Researcher: How does a nanobody cover a mostly helical patch of leucine, phenylalanine and methionine while also satisfying the arginines and glutamate among them? That is the problem posed by the J domain of the co-chaperone HscB homolog from Neisseria meningitidis serogroup C / serotype 2a.

The target sequence is: QYFTLFRIEPAFDIDTENLEQTYRALAARFHPDKFASASAFEQKQAVMMSSTINDAYRTLKNPIDRAAYLLKT

The starting nanobody is: EVQLVESGGGLVQPGGSLRLSCAASGRILDILRMAWYRQAPGKGRELVAGIIGETMPGYADSVKGRFTISRDNAKNTLYLQMNSLRPEDTAVYYCVAFALVRPDGSGRGGDYYEYWGQGTLVTVSS

This is the structural model for those sequences.
């Protein structure tokens, strides 16, 4: 669930500073540079994690997309 | 605090099966990823299987088709069904979780940490 990923209660109005801070921490954790010496499989898992984090962030950062996500869920 | 406890390891003959379990306990709000790593004697630690969220499993080529990772979300328990075991599967298997843990009095719903179990030994030998 996107809101839980960023430690945010589901709402139309959210703490965007917290969203940004959490996003930066998660993006850094799964950044490709952290996996340069890992197996191809582990690198792929990191890319999937990063993609999931980015999709969630883009959805929640935009107020229109955030509202649509809330109504769909 | 958060604790990961593995079980199910043991001695098994080639071609045999084992089912590993990893129970996660503590102040857990969400688990973003769980995984099994293994470390054979004299070798580095390698990722065997991982599951992102609840439904996106992935496997190393060396175990694909033989191992199945699954997760019981109600119990925060991770499983690894290992079939058609081979001597090269001999290793200590570690459970890993990237988890959001409960707040320590803050209003922000916790923080993310990576947790490792102590490992369970799997020996595949005749």
């Amino acid at each position: 669930q996107y809101f839980t990923l960023f430690r945010i209660e589901p709402a139309f109005d959210i703490d965007t500073e917290n969203l940004e801070q959490t996003y930066r921490a998660l993006a850094a954790r799964f950044h490709p540079d952290k996996f340069a010496s890992a197996s191809a499989f582990e690198q792929k898992q990191a890319v999937m994690m990063s993609s999931t984090i980015n999709d969630a962030y883009r959805t929640l950062k935009n107020p229109i997309d955030r509202a649509a996500y809330l109504l769909k869920t | 605090e958060v604790q990961l406890v593995e079980s199910g390891g043991g001695l098994v003959q080639p071609g045999g099966s084992l089912r590993l379990s990893c129970a996660a306990s503590g102040r857990i709000l969400d688990i973003l990823r769980m995984a099994w790593y293994r470390q054979a004697p004299g070798k580095g630690r390698e990722l065997v299987a991982g599951i992102i969220g609840e439904t996106m499993p992935g496997y190393a080529d060396s175990v694909k088709g033989r191992f199945t990772i699954s997760r019981d979300n109600a119990k925060n328990t991770l499983y690894l069904q290992m079939n058609s075991l081979r001597p090269e599967d001999t290793a200590v298997y570690y459970c890993v979780a990237f988890a959001l843990v409960r707040p320590d009095g803050s209003g922000r719903g916790g923080d993310y940490y990576e947790y490792w179990g102590q490992g369970t030994l799997v020996t595949v030998s005749s």

Modeller: Every structure and change in binding here is a computational prediction, and none is a measurement. Numbering runs sequentially along each chain, with no antibody scheme.

At the start, the binder's CDR1 lies against target T4, L5 and M49, and CDR2 against M48 and M49. Its framework meets target F41 and E42, while CDR3 covers L5, L26 and F30 and forms salt bridges with R7 and R29. Each step is compared with the parent, the best design so far.

Researcher: What comes of G50→V/G58→W/Y112→S?

Modeller: Predicted affinity falls, and the parent stays. The two CDR2 glycines only graze target F41 and Q45, while Y112 in CDR3 rests on target L5 and L26 and hydrogen bonds to the L5 backbone. The variant has no reliable pose. Crowding at the glycines and loss of the ring are both plausible causes.

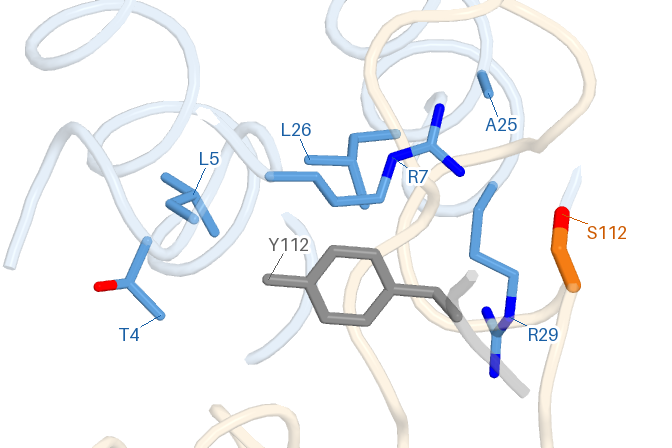
Y112→S is overlaid on the parent's pose, with the old side chain gray, the new one orange, and target residues including L5 and L26 blue. These views use one predicted model apiece and draw its polar contacts as dashes; the text goes by what most predictions agree on, which may be fewer bonds.

Researcher: And G58→L/E114→A?

Modeller: The pair is expected to hurt and is dropped. It adds bulk beside target F41 and Q45 and removes the CDR3 carboxylate that pairs with target R29. The new arrangement is uncertain, and neither swap can be blamed individually.

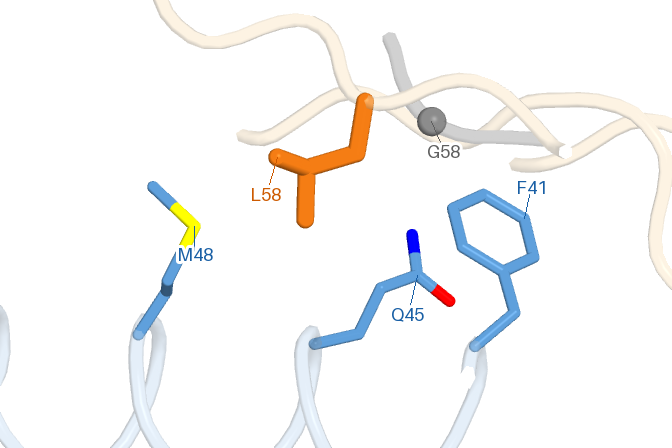
G58→L is shown with target F41, Q45 and M48.

Researcher: How does R33→E/Y112→R fare?

Modeller: It is predicted to destabilize the complex, so the parent stands. Binder R33 in CDR1 lies against target M49, and binder Y112 against target L5 and L26. No dependable pose emerges, but a charge would seem a poor replacement for a ring beside two leucines. The charge reversal at 33 may also contribute.

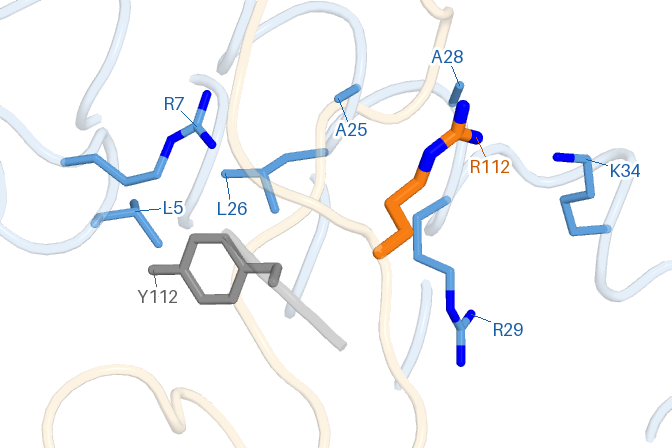
Y112→R is placed on the parent's pose near target L5, R7, L26 and R29.

Researcher: What about F98→V/R108→N, both in CDR3?

Modeller: Predicted affinity is about unchanged, and neither swap is kept. F98 covers target L26 and F30, whereas valine retains only F30, which binder L32 now also meets. N108 gives up the arginine's glancing contacts with target R7, D15 and N18. The salt bridge from binder E114 to target R29 disappears too, suggesting some tolerance in this region.

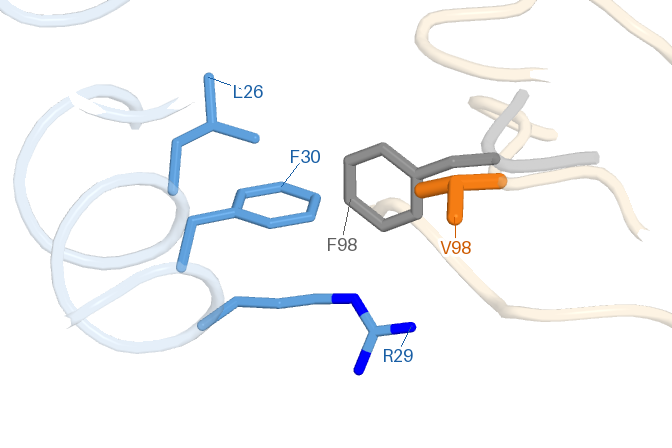
F98→V is shown beside target L26, R29 and F30.

Researcher: And R108→Q alone?

Modeller: It is computed to be roughly neutral and is not adopted. Glutamine makes no lasting target contact, but the arginine only brushes the surface, so there is probably little to lose.

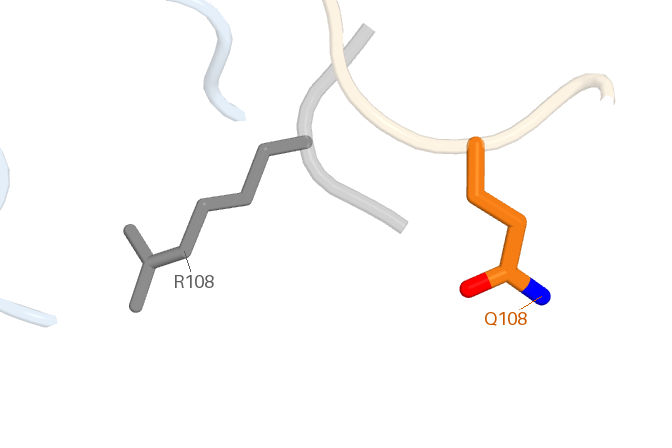
R108→Q is shown with the parent laid onto the new pose and no target residue close enough to draw.

Researcher: What does G58→Y do?

Modeller: Predicted affinity decreases, so glycine stays. This time the cost belongs to position 58 alone. The variant cannot be placed with confidence, but I infer that the space beside target F41 and Q45 is too tight for a ring, or that the binder's backbone needs glycine's flexibility.

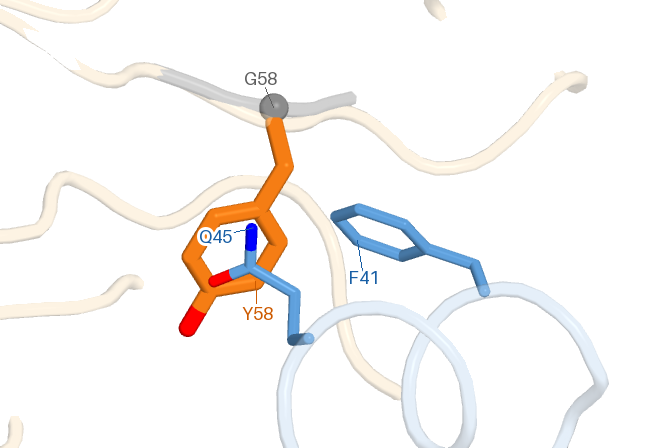
G58→Y is superimposed on the parent's pose beside target F41 and Q45.

Researcher: How about F98→R?

Modeller: That swap is computed to be unfavorable and is discarded. Without a trustworthy pose the reason is an inference: arginine would bring charge onto target L26 and F30, close to the target's own positive R29. Since valine is tolerated, nonpolar character seems to matter more here than a ring.

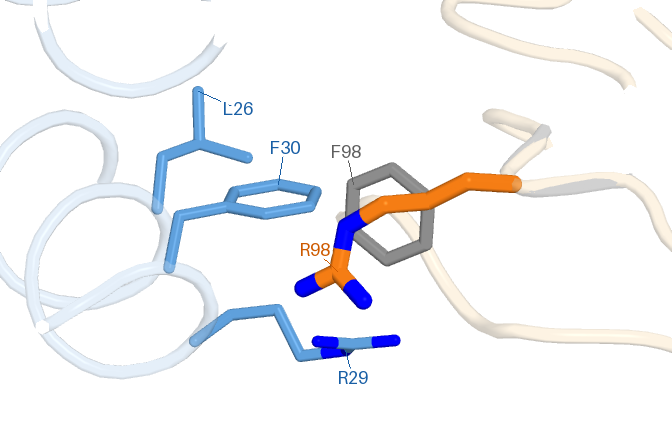
F98→R is laid onto the parent's pose with target L26, R29 and F30.

Researcher: What happens with G58→Y/L100→I?

Modeller: Predicted affinity falls, leaving the parent in place. L100 in CDR3 leans on target R7, and the variant's contacts are unresolved. G58→Y is already unfavorable alone, so all we learn about isoleucine is that it fails to rescue the design.

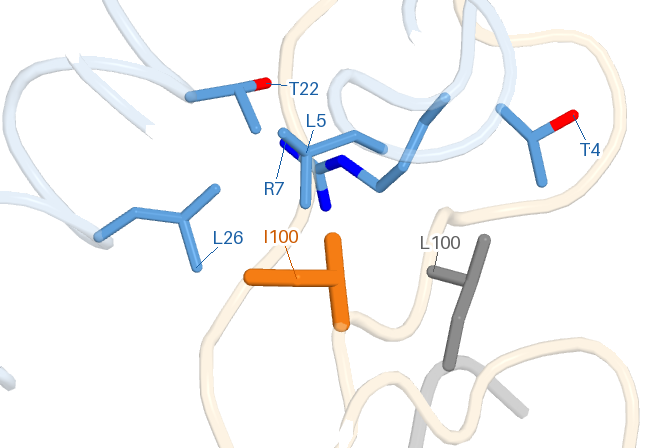
L100→I is overlaid on the parent's pose near target T4, L5 and R7.

Researcher: And Y112→W?

Modeller: It is predicted to stabilize the complex, and this becomes the parent. Tryptophan keeps the hydrogen bond to the target's L5 backbone and the packing against L5 and L26. It offers a broader ring while retaining a donor, which plausibly suits this spot. Elsewhere, binder R33 gains a hydrogen bond to target Q45 and binder L47 settles against that glutamine, while binder L32 loses contact with target L5.

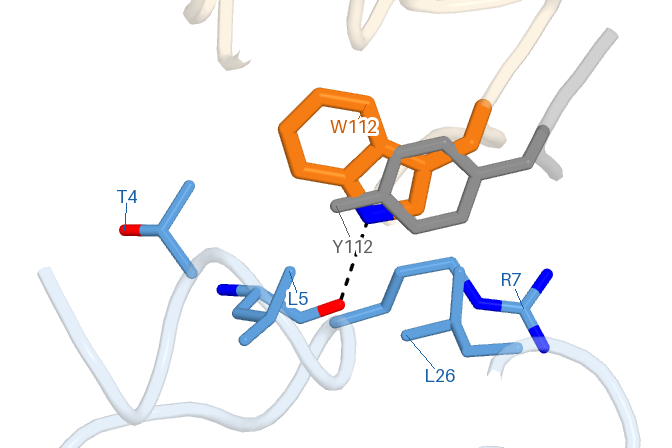
Y112→W is shown with target T4, L5, R7 and L26.

Researcher: What follows from R33→Y?

Modeller: Predicted affinity rises, and Y33 is carried forward. Tyrosine stays against target M49 but gives up the hydrogen bond to target Q45. No new contact explains the gain, though an aromatic face may suit methionine better and avoid the cost of partly burying a charge.

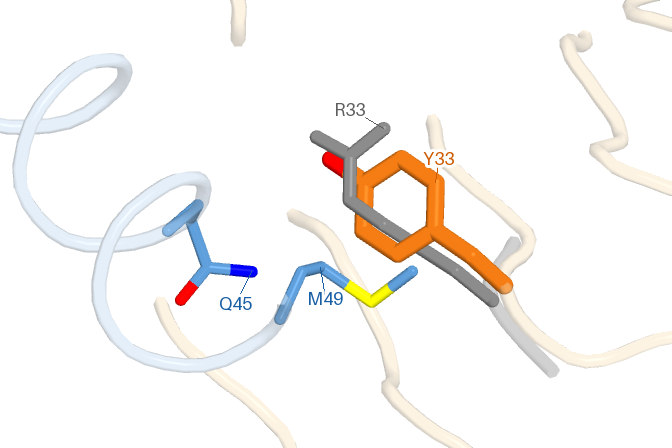
R33→Y is shown next to target Q45 and M49.

Researcher: How does D30→N/M56→Y/G110→K compare?

Modeller: It is expected to hurt badly and is set aside. Position 30 in CDR1 still meets target T4, and 56 in CDR2 still skims target M48. In CDR3, the backbone hydrogen bond from G110 to target R7 gives way to lysine lying against that arginine. Losing the bond and pairing like charges could be costly, although the swaps are not separated.

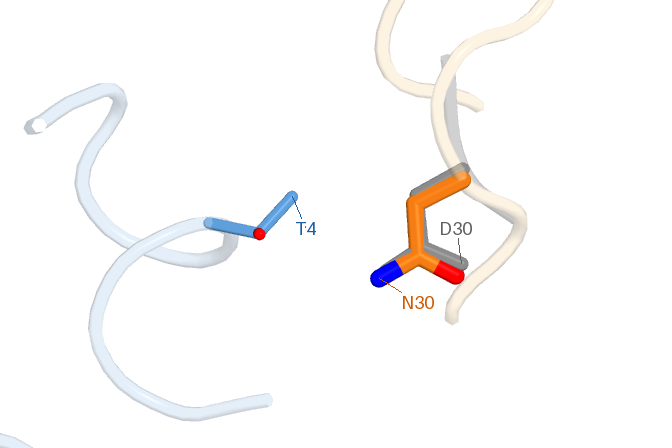
D30→N is shown beside target T4.

Researcher: What about D30→L/E114→D?

Modeller: Together they are computed to be favorable, and both enter the parent. Aspartate at 30 contacts target T4, whereas leucine also reaches L5. The shorter acid at 114 preserves the salt bridge to target R29. Added nonpolar contact is an appealing explanation, but the credit belongs to the pair.

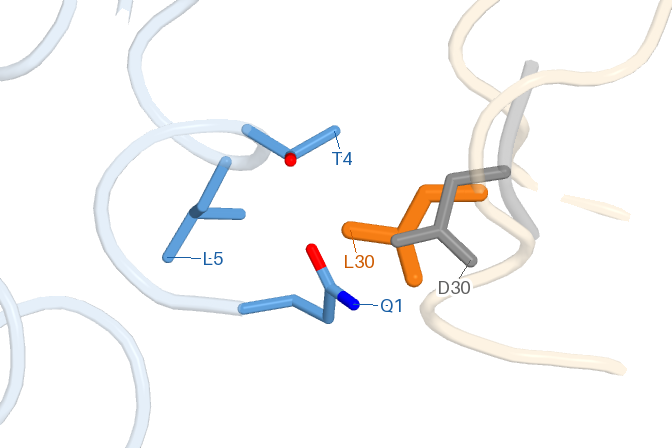
D30→L is shown with target Q1, T4 and L5.

Researcher: And L29→Y/Y33→I, both in CDR1?

Modeller: Predicted affinity falls sharply, so neither is retained. In the parent, L29 hardly reaches target T4, while Y33 rests on target M49. The variant has no convincing pose. Branched isoleucine may not replace the ring's flat face, or tyrosine at 29 may disturb the loop.

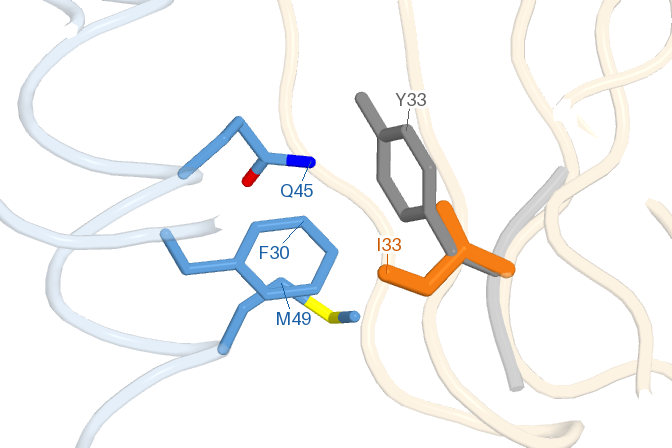
Y33→I is placed on the parent's pose with target F30, Q45 and M49.

Researcher: What does D111→E do?

Modeller: Predicted affinity holds about level, and aspartate stays. Either acid at this CDR3 position forms the salt bridge with target R7, so the pairing apparently accommodates both lengths.

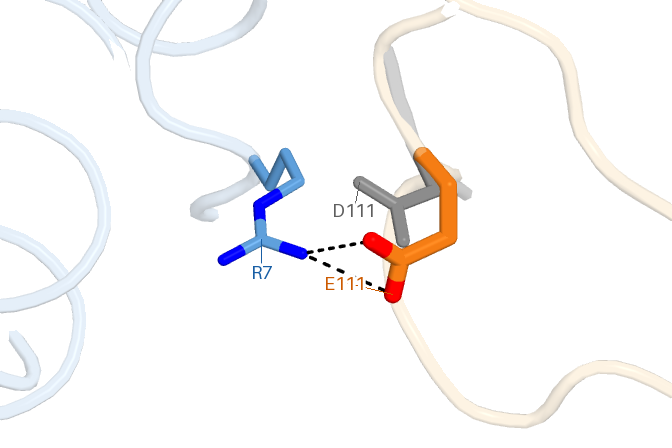
D111→E is shown with target R7.

Researcher: How about L30→N/W112→Y/Y113→N?

Modeller: The combination is predicted to destabilize the complex greatly and is rejected. N30 only grazes target T4 and L5, where leucine sits firmly. Y112 keeps its backbone hydrogen bond to target L5 and its contact with L26, but no longer packs against L5. Position 113 in CDR3 has no persistent contact either way. Uncovering L5 from two sides may explain the loss, though an effect of 113 on loop shape remains possible.

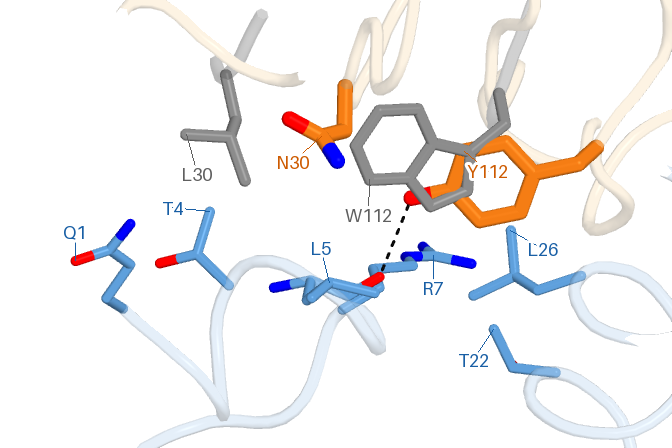
W112→Y and L30→N are shown with target residues including T4, L5 and L26.

Researcher: What comes of G53→L in CDR2?

Modeller: It is expected to make little difference, and the parent remains. Glycine has no stable contact, and leucine just brushes target Q1 and T52. Binder L32 gains packing against target I53, and binder M56 against target M48, so extra contacts need not raise predicted affinity.

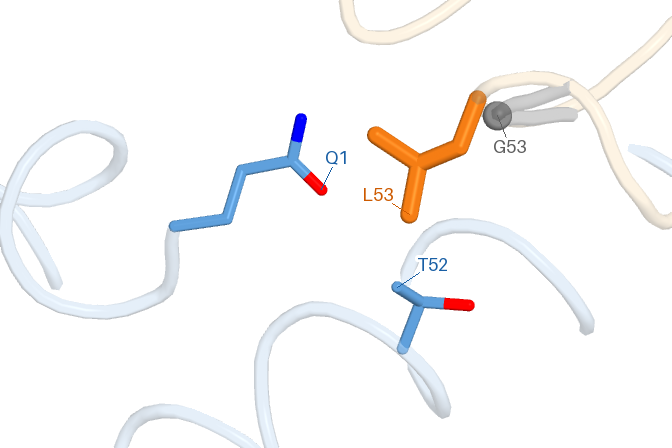
G53→L is shown near target Q1 and T52.

Researcher: And M56→P?

Modeller: The computed effect is about neutral, so methionine stays. Its faint contact with target M48 vanishes, while binder I52 picks up target Q45. Position 56 appears to contribute little in this parent.

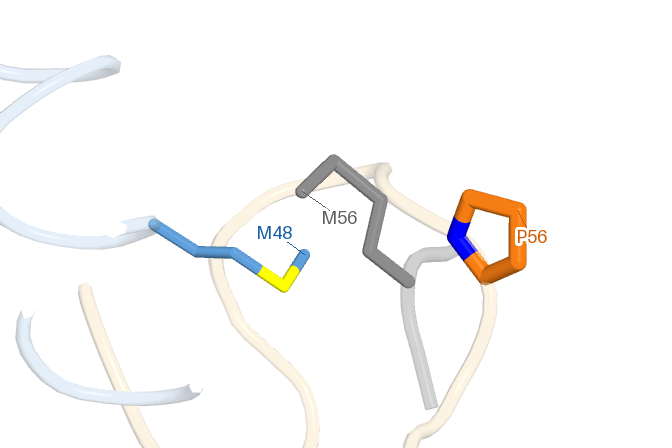
M56→P is shown with target M48.

Researcher: What happens with L100→Q?

Modeller: Predicted affinity decreases steeply, and leucine is kept. Leucine lies against target T4 and R7. Glutamine keeps T4 and hydrogen bonds to its backbone, but loses R7, and the backbone hydrogen bond from binder G110 to R7 goes as well. Leucine may hold that arginine in place for the rest of the loop, a role the new bond seemingly cannot replace.

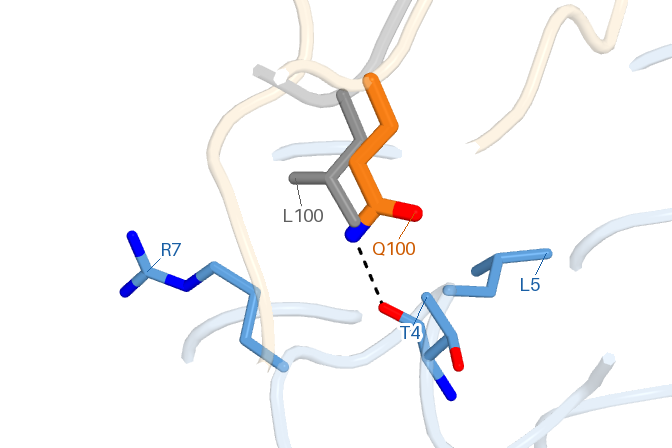
L100→Q is shown beside target T4, L5 and R7.

Researcher: How does T55→K/Y59→L/G109→L fare?

Modeller: Predicted affinity increases, and all three are carried forward. In CDR2, position 55 still has no steady contact and 59 still only skims target F41. In CDR3, L109 lies against target R7, where glycine has no lasting contact. Binder L32 also gains target I53, and binder M56 gains target M48. Covering the arginine's hydrocarbon stem may help, but no variant isolates that swap.

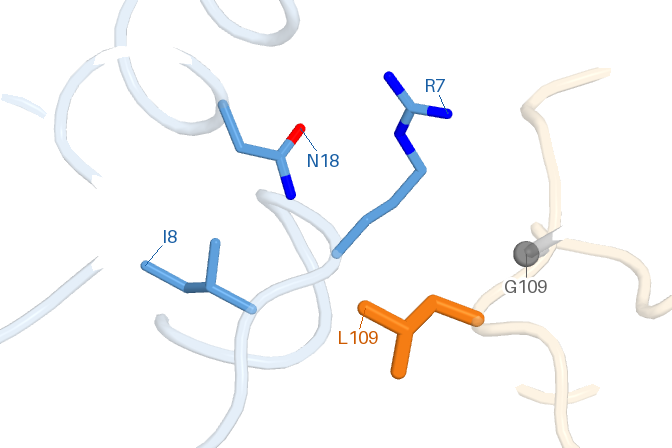
G109→L is shown with target R7, I8 and N18.

Researcher: Which design comes out best overall?

Modeller: That one, with predicted affinity far above the start and a confidently modelled interface. It carries D30→L/R33→Y/T55→K/Y59→L/G109→L/Y112→W/E114→D.

Its sequence is: EVQLVESGGGLVQPGGSLRLSCAASGRILLILYMAWYRQAPGKGRELVAGIIGEKMPGLADSVKGRFTISRDNAKNTLYLQMNSLRPEDTAVYYCVAFALVRPDGSGRLGDWYDYWGQGTLVTVSS

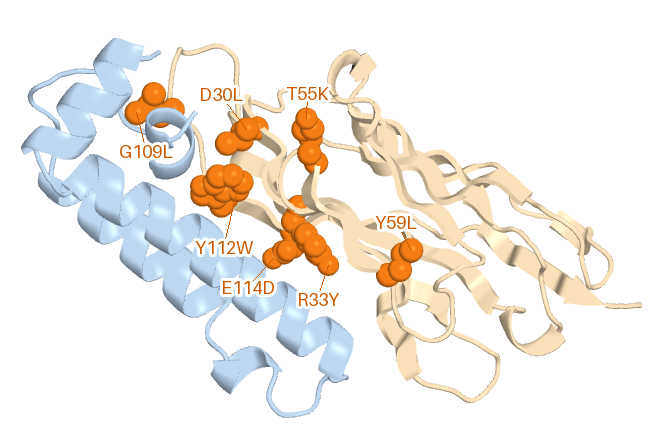
The whole final complex shows the target in pale blue and the binder in pale orange, with side chains that differ from the start as orange spheres.

Researcher: So what does this target want from a binder?

Modeller: The predictions favor nonpolar cover for its hydrophobic surface. The clearest evidence supports tryptophan at binder 112, covering target L5 and L26 while bonding to the backbone, and tyrosine at 33 against target M49. Binder 98 suits a nonpolar side chain beside target F30. Leucine at 30 fits against target T4 and L5, though its support comes from combined swaps.

Around target R7, they favor binder L100, the G110 backbone and either acid at 111, perhaps helped by L109. An acid at 114 pairs with target R29. Binder L32, Y37, L47, I52 and A60 complete the modelled interface but are never varied.

They argue against tyrosine at binder 58, and probably other bulk there, as well as arginine at 98 and glutamine at 100. Designs lacking an aromatic at 112 or glycine at 110 also fare poorly, though always alongside other swaps. The single swaps at peripheral positions 53, 56 and 108 leave predicted affinity about where it is.